The target was antibiotic biosynthesis monooxygenase from Sphingobacterium.

Target sequence: MVLEVVKLTVKEGQQENFERDYKIAAQYISASKGYIRHSIHKSLEKSNEYIQFVEWENLEDHTVTFFESELFQEWAKLLHHYYDPMPTVEHYDTANILG

Starting nanobody, numbered sequentially along the chain: EVKLVESGGGLVQPGGSLRLSCAASGFTNDFYRNGWYRQTPGKQRDLVADIDDGGSTNYGDSVKGRFTISRDNTKNTVYLQMNSLKPEDTAVYYCARSPWFLPGVPNYWGQGTQVTVSS

Predicted complex (target, then binder):
Amino acid sequence: MVLEVVKLTVKEGQQENFERDYKIAAQYISASKGYIRHSIHKSLEKSNEYIQFVEWENLEDHTVTFFESELFQEWAKLLHHYYDPMPTVEHYDTANILG
Amino acid sequence: EVKLVESGGGLVQPGGSLRLSCAASGFTNDFYRNGWYRQTPGKQRDLVADIDDGGSTNYGDSVKGRFTISRDNTKNTVYLQMNSLKPEDTAVYYCARSPWFLPGVPNYWGQGTQVTVSS
């Protein structure tokens, strides 16, 4: 099980539009094979920044299956124009080193 | 079926120029970083240059100022213009694609094209 972590920087003044479209786009990522759950949170320090967490069964469920799907195309069509810069992503093991 | 096909390799004298091309087909989207890597015998593949769909580029230190990566979205083709070639540039050059969000972690590789810089 894999945790996707991404910081998103949304174009200034577009936060309300982004949040509305994100709620619509969530249906596409949540329908992808290997998706478990996700959340997105607004930064308290920087009003145009968010952090997104997505849990996947396997790394390739994100990096291949979703990324190469028609679901991703719908997701990107709604959301990618809001980002500046385009985000990079990190993946973590969901195993907590504290047990 | 996704494919990356390199072309333009060959034999060239020191100080010469070559232009490599990488044609992509069968991909469902254009949200990749397109890159060139090179490998000499006994070594790992090293990044030469990459470019994202917005045109942002990165270069390996040994090629900065001599090599230029560019893309033609209408042809799904990425180019590597190699100028002022040195014998140290002799290698197999591979085209690669990685998801834009994971630069340097390619999902796909071409088969490679040989570049030889020799007198």

All structures and binding effects here were computed, and none was measured.

## Variant 1: F101L and Y108W

With F101L and Y108W in CDR3, the nanobody was predicted to bind far more weakly than the starting design, which remained the template. F101 had lain against target H62, T63, F67, T88 and V89, while Y108 had hydrogen-bonded to target E68. The variant could not be placed reliably. Losing either the ring at 101 or the hydroxyl at 108 might have been responsible.

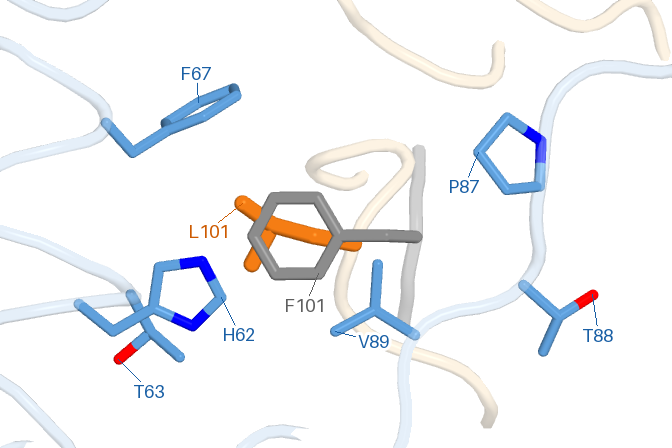
F101L near target H62, T63, F67 and V89, with the old side chain gray, the new one orange and target residues blue. The close-ups each come from a single predicted structure, whose polar contacts are dashed; the discussion ignores those that don't recur across predictions.

## Variant 2: Y32R

The Y32R replacement in CDR1 sharply reduced predicted affinity. Y32 had rested on target F67 and hydrogen-bonded to the neighbouring E68. Arginine could in principle pair with that glutamate, but no dependable binding mode emerged, suggesting that a flexible, charged chain was a poor substitute for a ring there.

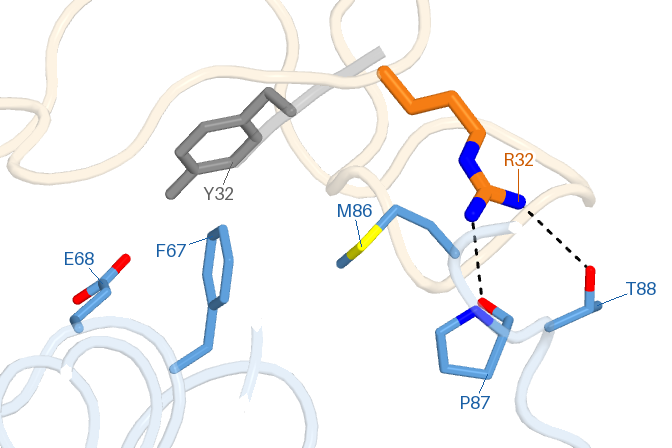
Y32R with target F67, E68 and M86.

## Variant 3: F31S

Introducing F31S in CDR1 lowered predicted binding. The phenylalanine had sat against a helical patch of the target formed by F67, F72, A76 and H80. Serine was probably too small and polar to cover this largely hydrophobic surface, and the binder's placement became uncertain.

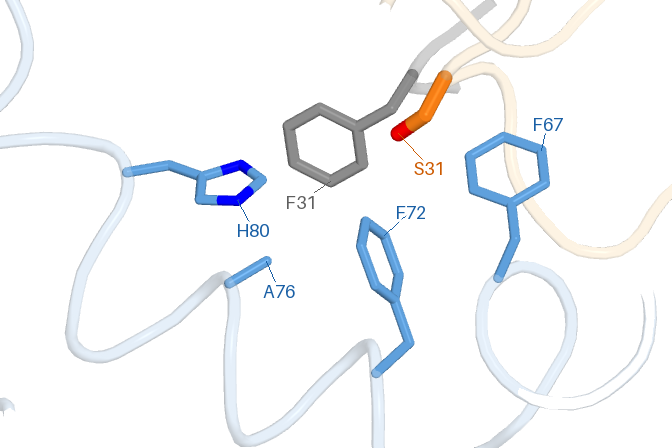
F31S with target F67, F72, A76 and H80.

## Variant 4: Y32F and F101T

The variant carrying Y32F and F101T was expected to bind much more weakly than the template. Y32F removed the hydroxyl that bonded to target E68, and F101T removed the ring lying against target H62, T63 and F67. No convincing complex was obtained, and the two effects could not be separated.

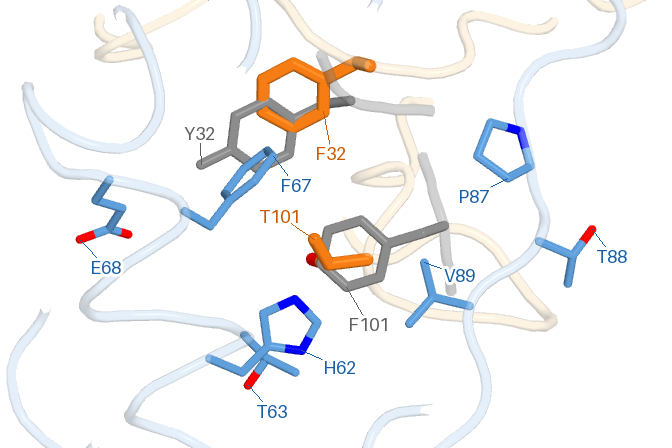
Y32F and F101T with target H62, T63, F67, E68 and V89.

## Variant 5: N29H and F31Y

The CDR1 replacements N29H and F31Y enhanced predicted affinity, and this variant became the template. H29 kept the asparagine's hydrogen bond to the backbone of target F67 and its contact with F72, and now packed against F67 too. Y31 retained the whole helical patch and reached target M86.

Nearby, binder T28 traded its backbone-mediated bonds for a different hydrogen bond to target Q73, and binder N107 gained one to target E68. F101 reached target H91 but lost its backbone bond to V89. Broader ring packing plausibly explained the gain, though neither replacement was tested alone.

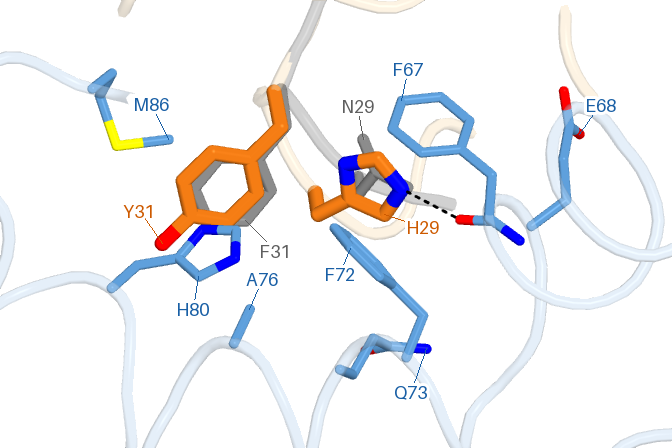
N29H and F31Y with target F67, F72, A76, H80 and M86.

## Variant 6: P99Y and F101V

Introducing P99Y and F101V in CDR3 weakened modelled binding. Y99 touched target F67, as proline had, but V101 gave up target H62, T63, V89 and H91 and met only F67 and F72. The binder shifted, its Y31 leaving those two target rings and picking up H81. Valine may have been too short to anchor the loop, or proline's rigidity may have been missed.

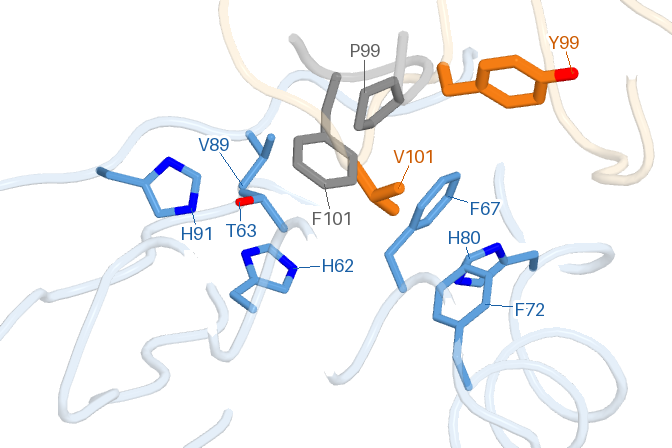
P99Y and F101V with target H62, F67, F72 and V89.

## Variant 7: N107Y and Y108R

With N107Y and Y108R in CDR3, the binder was predicted to hold less tightly than the template. Both positions still engaged target E68, Y107 through a hydrogen bond and R108 through a salt bridge. However, N107's bond to the backbone of target T63 disappeared, as did the contact between binder W100 and target F72. The new charge pair apparently did not compensate.

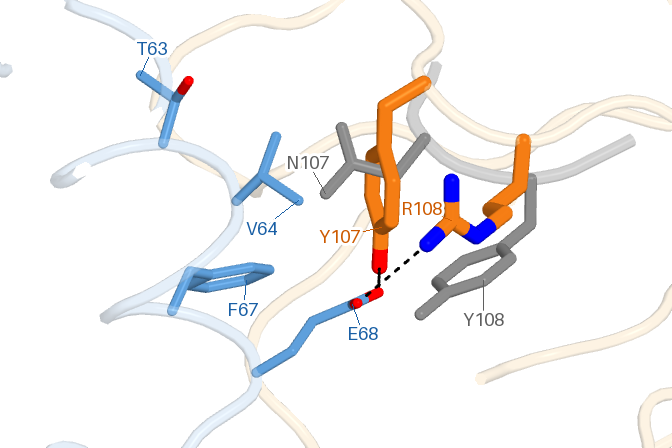
N107Y and Y108R with target T63, F67 and E68.

## Variant 8: H29E

The H29E replacement greatly reduced computed affinity. Glutamate touched only target Q73, abandoning the histidine's packing against F67 and F72 and its hydrogen bond to the F67 backbone. Unlike asparagine or histidine, a carboxylate cannot donate a hydrogen bond to a carbonyl, and its charge may also have been unwelcome near target E68.

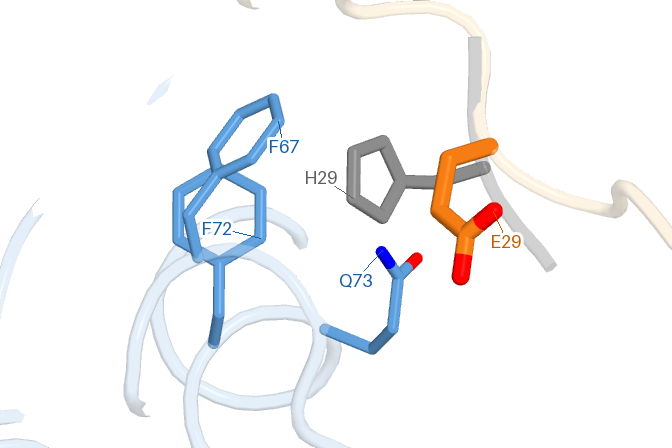
H29E with target F67, F72 and Q73.

## Variant 9: H29S and L102R

Introducing H29S and L102R lowered predicted binding. S29 made no lasting contact, probably being too short to reach the backbone of target F67. In CDR3, leucine had leaned on target T63, whereas arginine only grazed it and L59. Binder Y31 also lost target F67 and M86, so either loop could have contributed.

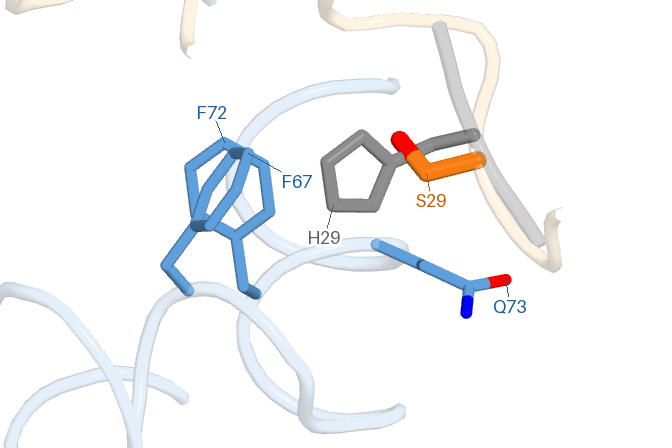
H29S with target F67, F72 and Q73.

## Variant 10: F101M and Y108H

The variant with F101M and Y108H was modelled as binding far more weakly than the template, and its position on the target was unresolved. Methionine lacks the flat ring that had met target H62 and F67, while histidine may not have reached target E68 as tyrosine did. Either loss could have mattered.

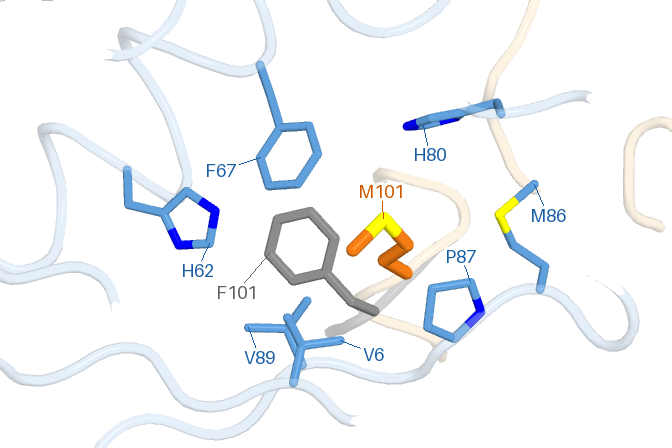
F101M with target H62, F67, M86 and V89.

## Variant 11: W100Y

The W100Y replacement in CDR3 improved predicted affinity and joined H29 and Y31 in the template. Tyrosine preserved the tryptophan's contacts with target F67, F72, H80 and M86. It packed against target P87 instead of bonding to its backbone, and formed a hydrogen bond to H80.

Binder F101 also regained its backbone bond with target V89, and binder P103 met target T88, although a few contacts elsewhere lapsed. The smaller ring may have let the loop settle better while offering the target histidine a polar partner.

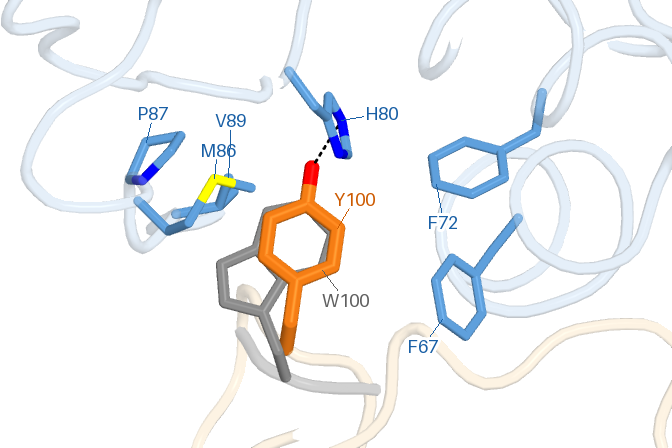
W100Y with target F67, F72, H80, M86 and P87.

## Variant 12: R33W and S98G

Introducing R33W in CDR1 and S98G in CDR3 raised predicted binding, and both were carried into the template. Neither position touched the target consistently, before or after, so the contacts did not explain the gain. An indirect effect on loop shape was possible, since both adjoined interface residues.

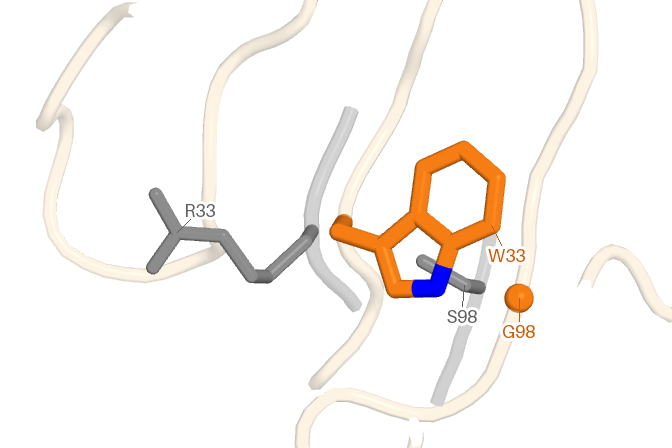
R33W and S98G, with no target residue close enough to be drawn.

## Variant 13: Y100L and L102I

With Y100L and L102I, the nanobody was expected to bind more weakly than the template. L100 merely brushed target M86, losing the tyrosine's contacts with F67, F72 and H80, including the hydrogen bond. I102 kept target H91 and added T63. That pointed to position 100 as the likelier cause, without isolating it.

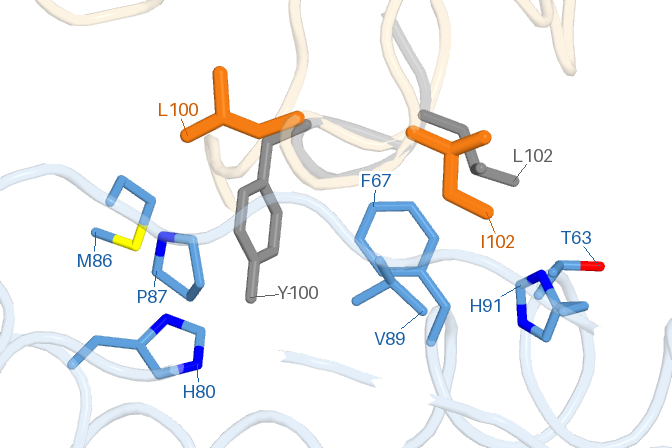
Y100L and L102I with target T63, F67, H80, M86 and H91.

## Variant 14: P99Q and Y108W

The P99Q and Y108W replacements reduced computed affinity. Q99 stayed against target F67 and added a hydrogen bond to the T63 backbone, but W108 lost the tyrosine's hold on target E68 and found no stable alternative. Binder Y100 also lost its bond to target H80. The losses seemed to outweigh the new hydrogen bond.

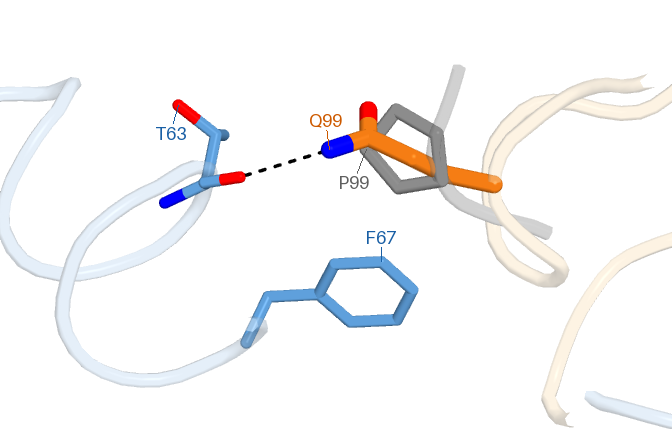
P99Q with target T63 and F67.

## Variant 15: Y31K and P99Y

Introducing Y31K and P99Y lowered predicted binding drastically, leaving no trustworthy arrangement of the complex. Both original residues had touched target F67, and Y31 had also covered target F72, A76 and H80. Lysine probably suited that patch poorly, while replacing proline may have loosened CDR3.

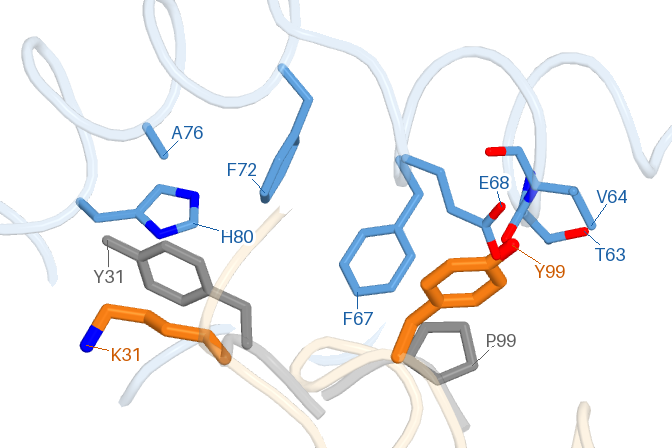
Y31K and P99Y laid onto the template's pose, with target F67, F72, A76 and H80.

## Variant 16: Y32F and Y100A

The variant combining Y32F and Y100A was predicted to bind far less well than the template. F32 rested on target F67 just as Y32 did in this template, whereas A100 lost the contacts with target F67, F72, H80 and M86 and only skimmed T88. Removing the ring at 100 looked the larger cost, though Y32F could have contributed.

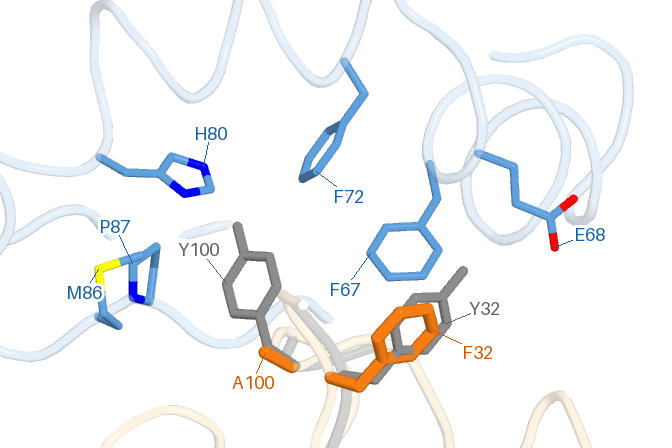
Y32F and Y100A with target F67, F72, H80 and M86.

## Variant 17: P99V and Y108W

The P99V and Y108W replacements cut predicted affinity steeply, and the binder had no well-defined placement. Valine lacks the backbone constraint of the proline beside target F67, and tryptophan lacks the hydroxyl that had served target E68. Either could have disturbed the fit.

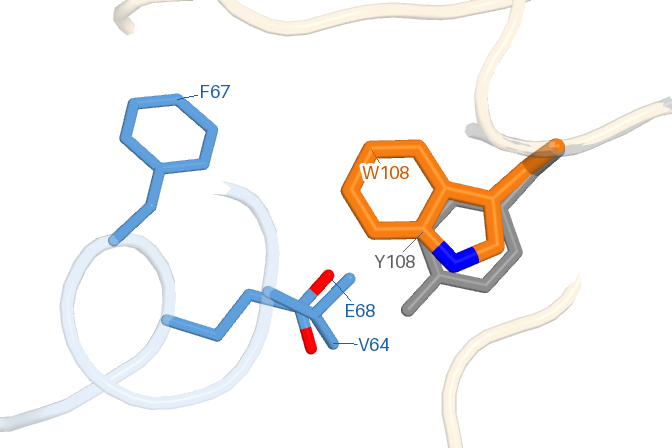
Y108W laid onto the template's pose, with target V64, F67 and E68.

## Variant 18: F101S

Introducing F101S weakened modelled binding. Serine kept the backbone hydrogen bond and contact with target V89 but lost H62, T63 and F67. Binder L102 picked up target T63 and V89 without making up the difference. Because the backbone bond survived, the ring itself appeared to matter.

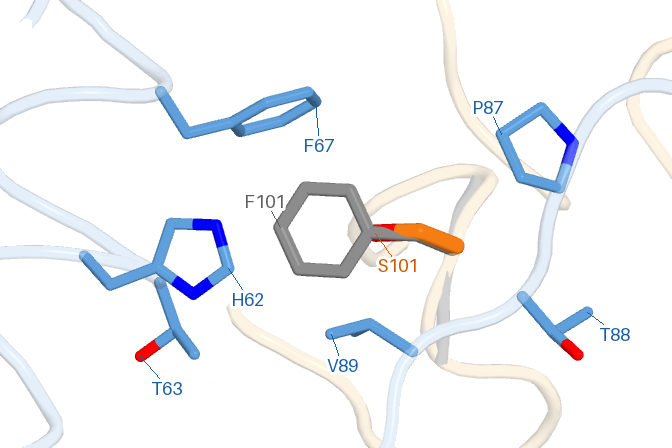
F101S with target H62, T63, F67 and V89.

## The resulting design

Variant 12 was the best overall, carrying N29H, F31Y, R33W, S98G and W100Y. It was predicted to bind far better than the starting nanobody, with a confidently modelled interface.

Final sequence: EVKLVESGGGLVQPGGSLRLSCAASGFTHDYYWNGWYRQTPGKQRDLVADIDDGGSTNYGDSVKGRFTISRDNTKNTVYLQMNSLKPEDTAVYYCARGPYFLPGVPNYWGQGTQVTVSS

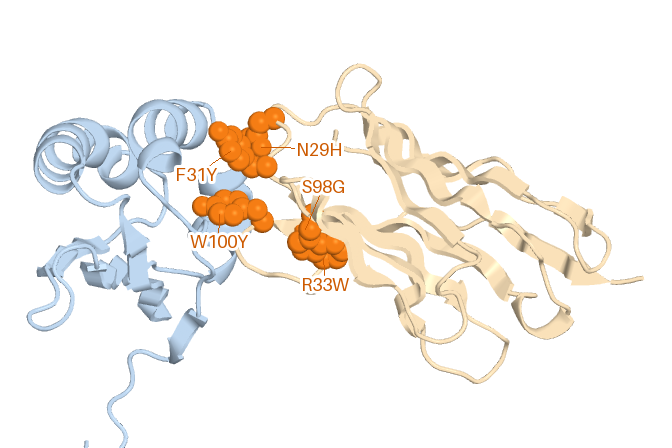
The whole final complex, with the target pale blue, the binder pale orange and side chains that differ from the start as orange spheres.

## What this target wanted

The predictions favored rings gathered around target F67, which binder positions 29, 31, 32, 99, 100 and 101 all touched. In CDR1, they favored a hydrogen-bond donor at 29 long enough to reach the target backbone and an aromatic residue at 31 over the helical patch, with histidine and tyrosine the best pair tried. Tyrosine suited 32 far better than arginine.

In CDR3, they favored tyrosine at 100, combining packing with a bond to target H80, and phenylalanine at 101, spanning target H62, T63, F67 and V89. Binder P99, L102, N107 and Y108 seemed worth keeping, the last two for hydrogen bonds to target T63 and E68, though none was changed alone. W33 and G98 helped as a pair without steady target contact.

The predictions disfavored glutamate at 29, arginine at 32, and serine at 31 or 101. More broadly, every variant that removed an aromatic ring from 31, 100 or 101 lost predicted affinity, as did every variant that brought lysine, arginine or glutamate into the interface, even when a salt bridge formed.